# Designing a minibinder against a Kocuria antitoxin protein

The target is the antitoxin Xre/MbcA/ParS-like toxin-binding domain-containing protein from Kocuria.

Target sequence: MATGHTSSMDTEAIKQERVQVVLARAREIWPNETAEEWMHGSNNVLEGARPIDLVRRGRTDEVLAALEVERA

Starting binder sequence: GEEEEEEEEEERRRGKRFVRKAIRLAFRLIRSSPGASREARREAFEKVFEFIRKYREEKKVEDIEEKILGVLFLVANFIKEIYEILR

Backbone model:
Amino acid sequence: MATGHTSSMDTEAIKQERVQVVLARAREIWPNETAEEWMHGSNNVLEGARPIDLVRRGRTDEVLAALEVERA
Amino acid sequence: GEEEEEEEEEERRRGKRFVRKAIRLAFRLIRSSPGASREARREAFEKVFEFIRKYREEKKVEDIEEKILGVLFLVANFIKEIYEILR
């Protein structure tokens, strides 16, 4: 039996809310277009994963930390 | 002149790469600690944010040698703290 808490069980609305939270933080650094590009690009701090994929899976804290590295 | 500015920029890039590697290692430690409690993981992520804030302060240090030593100390202490939290 699959667990009810996996990211594949989250509704699309929940996943989109997480994405919007991260995008709001990214827009503090960059224009909308650049923030979107960052969300979809492979990221070295995330070991090559795309921020958007990890956020949708619920690993938002890792993505926010990676975003803070961009500010540094 | 131009050579001094290039050397300073190179040192900044080296420091940033070193910090990125430390954060990647911390993420791997957090993910690979199956016995770690939810509270321990939360505390570890708080240390990551704290580490980044401390690094921003070290970037402001004018003396390049003092800055390098400060960053090395921060990274070493950070990895130790993560390891101890996740034990």
């Amino acid at each position: 039996m699959a667990t009810g808490h996996t990211s594949s069980m989250d509704t699309e609305a929940i996943k989109q809310e997480r994405v919007q939270v991260v995008l709001a933080r990214a827009r503090e650094i960059w224009p909308n277009e650049t923030a979107e590009e960052w969300m979809h690009g492979s990221n070295n701090v995330l070991e090559g994963a795309r921020p958007i994929d990890l956020v949708r899976r619920g690993r938002t804290d890792e993505v926010l930390a990676a975003l803070e590295v961009e500010r540094a | 002149g131009e050579e001094e500015e290039e050397e300073e920029e190179e040192e900044r890039r080296r420091g940033k790469r070193f910090v990125r590697k430390a954060i990647r290692l911390a993420f791997r430690l957090i993910r690979s600690s199956p016995g770690a409690s939810r509270e321990a993981r939360r505390e570890a992520f708080e240390k990551v944010f704290e580490f980044i804030r401390k690094y921003r302060e070290e970037k402001k240090v004018e003396d390049i040698e003092e800055k390098i030593l400060g960053v090395l100390f921060l990274v070493a202490n950070f990895i130790k703290e993560i390891y101890e939290i996740l034990r």

Every structure and every change in binding described here is computed, not measured.

## Binder position 20 and the second helix

The first trial is R20K, in helix 1 of a starting binder that has no reliable placement on the target. Does it make a better or a worse binder?

A better one, by prediction, and it becomes the template, the design on which further edits are made. Lys20 rests against the target's Val45 and Val69. Both side chains are positive, so the gain may come from shape, with lysine's slim tip fitting where arginine's broad one does not.

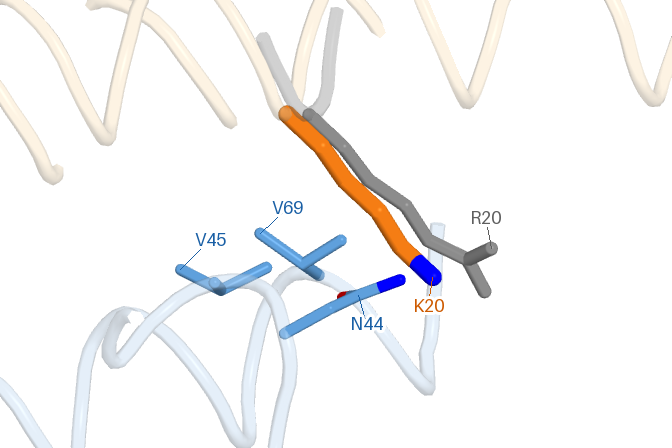
R20K near target Asn44, Val45 and Val69, with the old side chain gray, the new one orange and the target's residues blue. These views use one predicted model apiece and draw its polar contacts as dashes; some don't hold up in repeat predictions, and the text doesn't count them.

In helix 2, the binder's Tyr55 lies against the target's Ala72. Can you tell whether binding gets worse or better with Y55R?

Worse, the prediction says, so Tyr55 stays. The variant has no dependable bound position. A flat ring plausibly covers the small alanine better than a flexible, charged chain can.

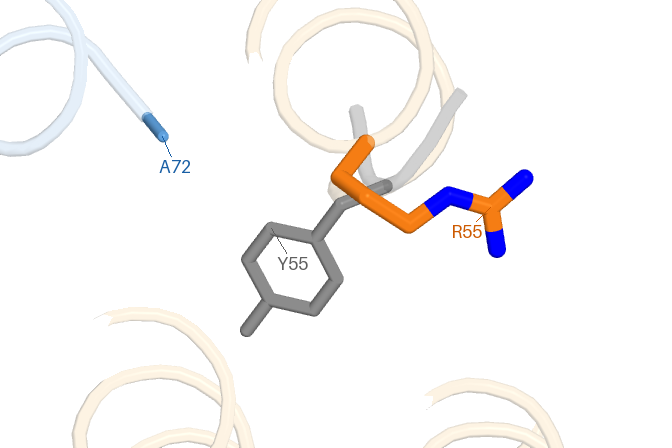
Y55R laid onto the earlier design's pose, with target Ala72.

The binder's Phe45, also in helix 2, touches the target's Asp61 and Glu62. What is your verdict on F45M: a help, a hindrance, or neither?

A predicted help, and it joins the template. Met45 touches the same two residues, while new contacts appear in helix 1. Lys16 forms a hydrogen bond to the backbone of target Glu70, Lys20 forms a salt bridge with that glutamate, and Ile23 meets target Val45. Flexible methionine may let the whole binder settle more closely than the rigid ring allows.

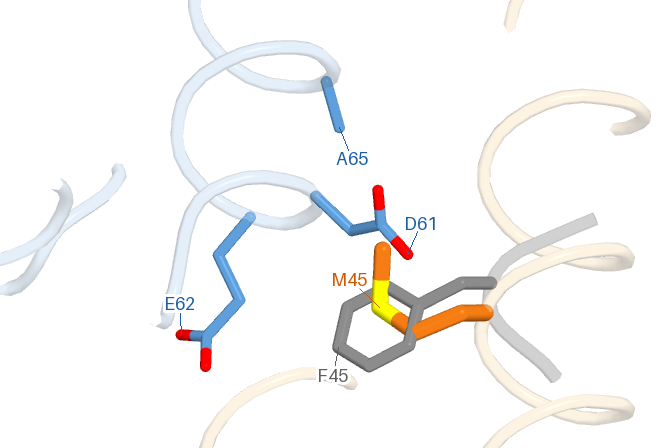
F45M with target Asp61, Glu62 and Ala65.

## Around the target's loop from Asn44 to Glu47

The binder's Arg24 hydrogen-bonds to the backbone of target Asn44 and lies along Val45 and Glu47, while its Met45 sits against target Asp61 and Glu62. Would R24Q+M45D bind less well than the template?

Yes, it is expected to bind far less well, and both edits are dropped. No convincing complex emerges. Aspartate would put a negative charge beside two acidic residues, and glutamine gives up a positive charge near a third. Either change could be responsible.

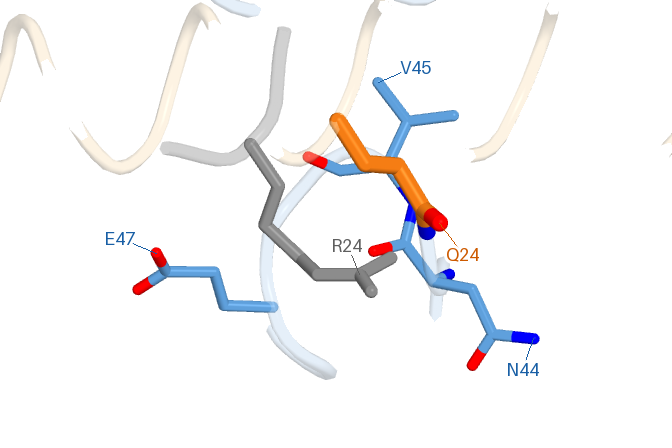
R24Q with target Asn44, Val45 and Glu47.

The binder's Ile23 touches target Val45, and its Ile52 touches Ala65, Glu68 and Val69 on the target's helix. How does I23L+I52L alter recognition of the target?

Predicted recognition is about the same, and the template keeps both isoleucines. Leu23 reaches target Ala65 as well as Val45, but Leu52 retains only Ala65. Binder Arg24 loses its hydrogen bond to target Asn44, and binder Arg56 is no longer near the like charge of target Arg71. The gains and losses may simply cancel.

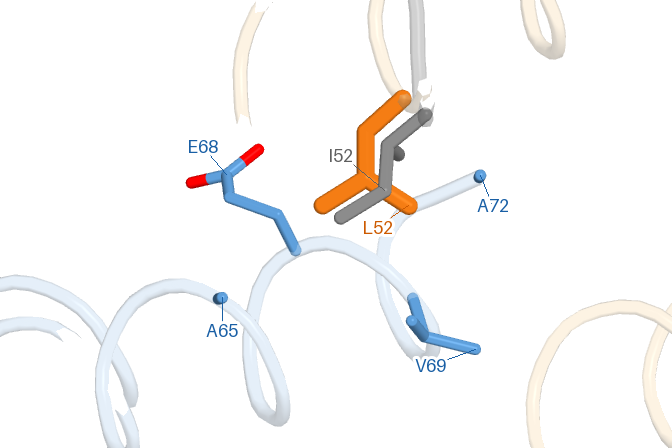
I52L with target Ala65, Glu68, Val69 and Ala72.

Arg31, in the binder's helix 1, forms salt bridges with target Glu47 and Glu62, although it is also near the target's positive Arg59. Val48, in helix 2, only grazes target Ala65. Does R31E+V48W reduce affinity?

Yes, predicted affinity falls sharply, and the template is unchanged. The variant cannot be placed with confidence. Glutamate would turn two attractions into repulsions, and tryptophan may be too large for a valine's space. This trial cannot separate those effects.

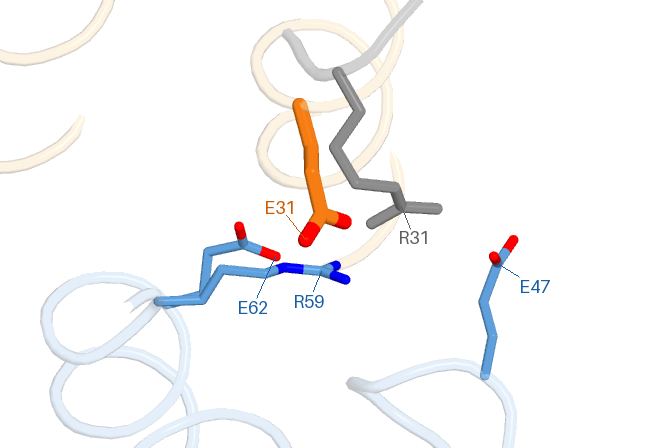
R31E laid onto the earlier design's pose, with target Glu47, Arg59 and Glu62.

R31Q+R38H replaces the same bridging arginine with a neutral residue and changes the binder's Arg38, which has no lasting target contact from helix 2. Would you judge the result a better or a worse binder?

A far worse binder in the prediction, so neither edit is kept. Again there is no trustworthy bound arrangement. Losing the salt bridges to target Glu47 and Glu62 would explain both trials at position 31, though neither tests that position alone.

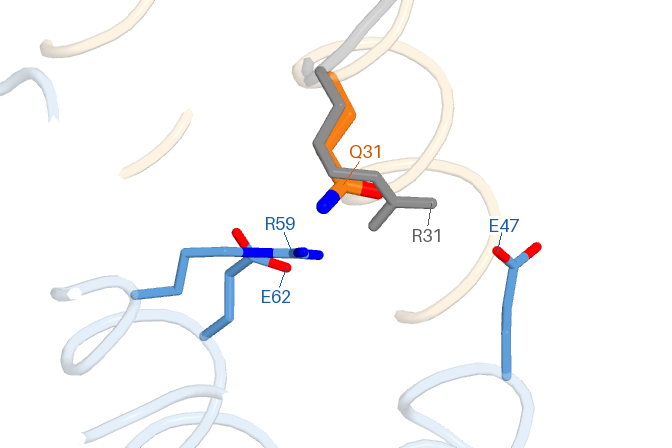
R31Q laid onto the earlier design's pose, with target Glu47, Arg59 and Glu62.

From helix 1, the binder's Phe27 contacts Val45 and Leu46 in the target's loop and Glu62 in its helix. Does binding get worse or better with F27W?

Much worse, as computed, and the edit is discarded. The binder no longer finds a well-defined position. The space between the target's loop and helix is probably too tight for tryptophan's double ring.

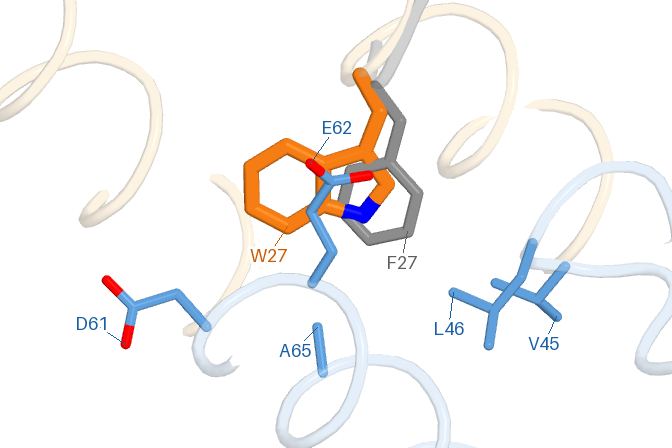
F27W with target Val45, Leu46, Asp61, Glu62 and Ala65.

The binder's Arg28, in helix 1, lies against target Glu47 and forms a salt bridge with it. Its Lys59, in helix 2, touches target Ala72 and hydrogen-bonds to that residue's backbone. Is R28E+K59E a help, a hindrance, or neither?

A large predicted hindrance, so the template stands. No reliable complex is modelled. Glutamate at 28 would likely repel target Glu47, and at 59 it cannot donate lysine's hydrogen bond. Both reversals make the binder more negative toward an acidic surface, but their shares of the loss are unknown.

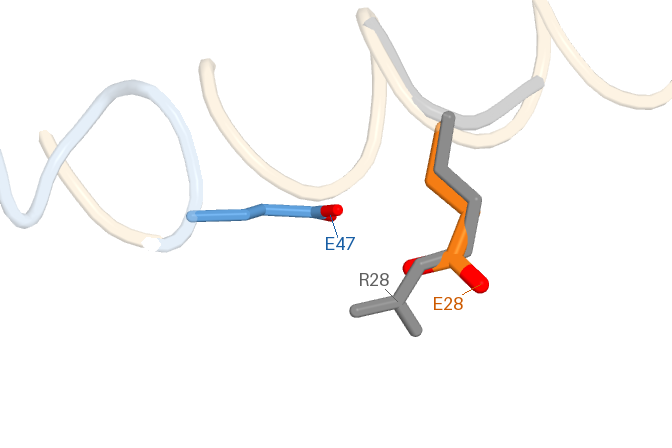
R28E with target Glu47.

## The target's last helix and the binder's outlying positions

In helix 2, the binder's Phe49 covers target Leu64 and Ala65, while its Arg38 has no regular partner on the target. Would R38W+F49L bind less well than the template?

Yes, less well by prediction, and the pair is set aside. Trp38 makes no stable contact either, and Leu49 touches only target Ala65. In helix 1, Lys16 and Lys20 lose their hydrogen bond and salt bridge to target Glu70. Leucine may be too short to replace the ring, although an effect from Trp38 cannot be excluded.

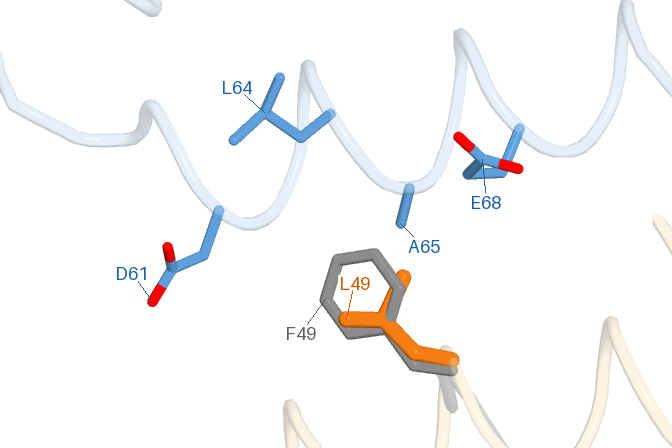
F49L with target Asp61, Leu64, Ala65 and Glu68.

Lys67 sits in the binder's helix 3 and makes no sustained contact with the target. How does K67M alter recognition?

Modelled recognition improves, and Met67 enters the template. It has no sustained contact either, and the only change at the interface is that binder Lys16 stops touching target Val69. The contacts do not explain this gain.

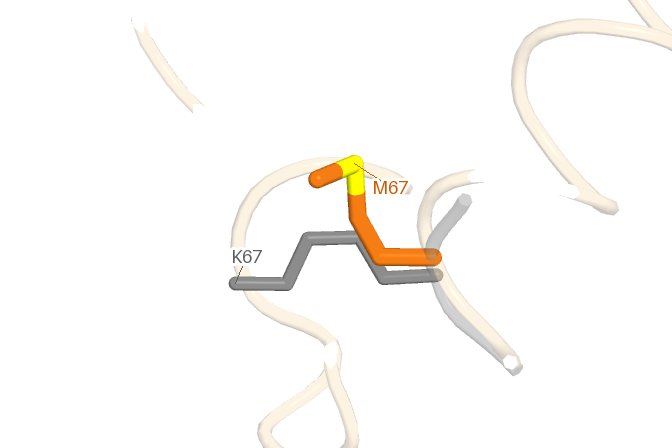
K67M, with no target residue close enough to be drawn.

## The face over target Val45, Val69 and Ala72

In the current template, Phe27 touches target Val45, Leu46, Glu62 and Ala65, while its helix 1 neighbor Leu25 has no steady partner on the target. Does L25E+F27L reduce affinity?

No, it raises predicted affinity, and both edits are carried forward. Glu25 stays off the interface, and Leu27 touches only target Glu62. Binder Arg28 trades its salt bridge with target Glu47 for simple packing, and binder Arg24 loses its hydrogen bond to target Asn44. These contacts offer no clear reason for a gain. Taken with F27W, the result suggests that position 27 prefers less bulk, but Leu27 is not tested alone.

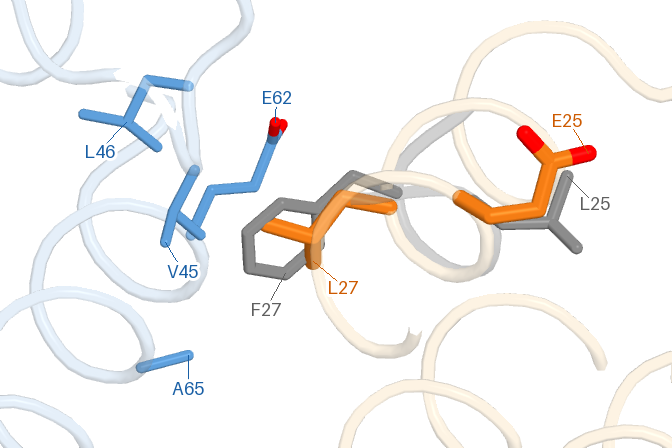
L25E+F27L with target Val45, Leu46, Glu62 and Ala65.

The binder's Lys20 now rests on target Val45 and Val69 and pairs with Glu70, and its Phe49 spans target Leu64, Ala65 and Glu68. Does K20R+F49L give a better or a worse binder?

A far worse one is predicted, so Lys20 and Phe49 remain. The variant has no reliable placement, like the starting design, which also has Arg20. The first trial points to arginine as a cause, but Leu49 has appeared in a losing pair before, and both may contribute.

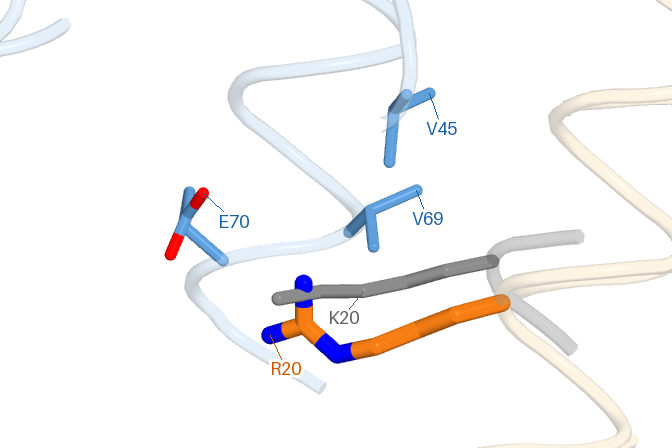
K20R with target Val45, Val69 and Glu70.

The binder's Tyr55 still lies against target Ala72. Do you expect binding to get worse or better with Y55M?

Far worse, according to the prediction, and tyrosine is kept. No bound position is well supported. Since neither charged arginine nor nonpolar methionine can stand in, this site probably depends on something particular to tyrosine, such as its broad, rigid ring.

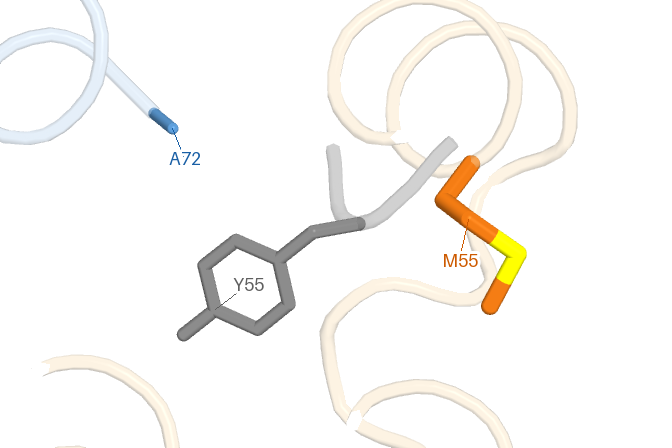
Y55M laid onto the earlier design's pose, with target Ala72.

In helix 1, the binder's Ile23 touches target Val45 and Val69, and its Glu25 has no lasting target contact. What is your verdict on I23V+E25L: help, hindrance, or neither?

A help, as computed, and the pair joins the template. Val23 holds both target valines, and the restored Leu25 stays clear of the interface. Binder Arg28 regains its salt bridge to target Glu47, and binder Arg56 now reaches target Ala72. The smaller valine may let the helices seat more snugly, though Leu25 could also act indirectly.

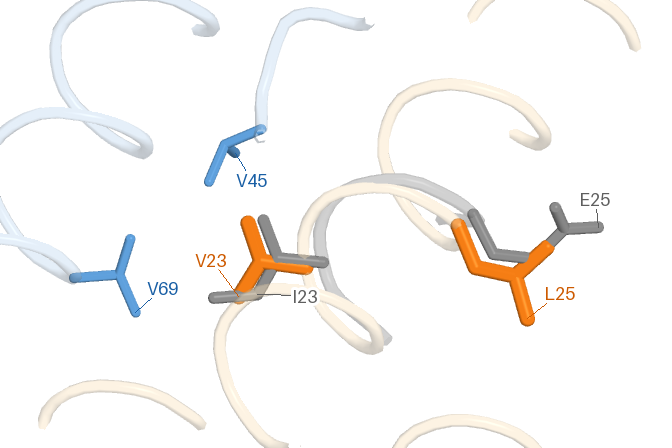
I23V+E25L with target Val45 and Val69.

The binder's Arg24 now lies along target Val45 and Glu47, without its earlier hydrogen bond. Would R24N bind less well than the template?

Yes, it is predicted to bind less well, so Arg24 stays. Asn24 touches target Val45 and gains a hydrogen bond to its backbone, but does not reach Glu47. Binder Val23 loses target Val69, and binder Arg31 comes up against the target's positive Arg59. A new hydrogen bond apparently does not repay the loss of arginine's length and charge, a reading that also fits R24Q+M45D.

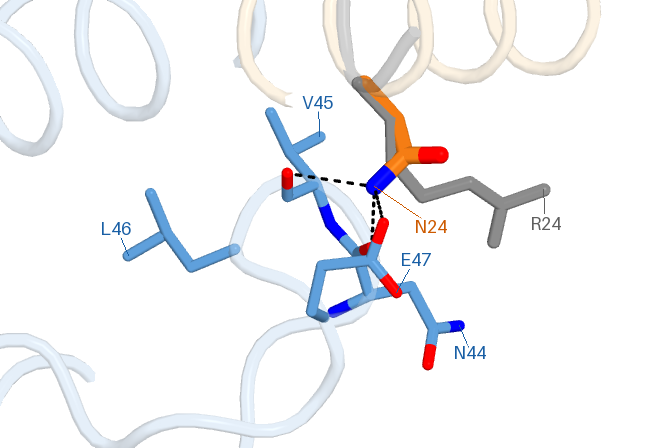
R24N with target Asn44, Val45, Leu46 and Glu47.

## The whole interface

The best design carries R20K+I23V+F27L+F45M+K67M. It is predicted to bind far better than the start, with a confidently modelled interface.

Final sequence: GEEEEEEEEEERRRGKRFVKKAVRLALRLIRSSPGASREARREAMEKVFEFIRKYREEKKVEDIEEMILGVLFLVANFIKEIYEILR

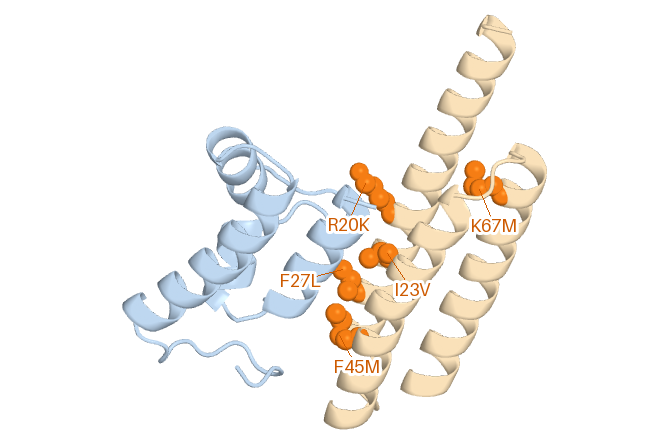
The final complex, with the target pale blue, the binder pale orange and the side chains that differ from the start as orange spheres.

The predictions favor a binder that meets this target's acidic residues with long, positive side chains. On helix 1, Lys16 and Lys20 engage target Glu70, Arg24 and Arg28 lie against target Glu47, and Arg31 bridges target Glu47 and Glu62. Shape matters as well as charge, since position 20 does better with lysine than with arginine.

Among those charges, the predictions favor nonpolar side chains of modest size: Val23 on target Val45 and Val69, Leu27 by target Glu62, and flexible Met45 by target Asp61. The first two are supported only by paired edits. Along helix 2, Phe49 and Ile52 cover the target's helix from Leu64 to Val69, while aromatic Tyr55 and hydrogen-bonding Lys59 hold target Ala72. The binder's Met67 is favored too, for reasons its contacts do not reveal.

The clearest things to avoid in the binder are tryptophan at 27, arginine at 20, a short neutral residue at 24 and loss of the ring at 55. Paired edits also argue against shrinking Phe49, neutralizing Arg31, or placing acidic residues at 28, 31, 45 or 59, on a face that meets a largely negative part of the target.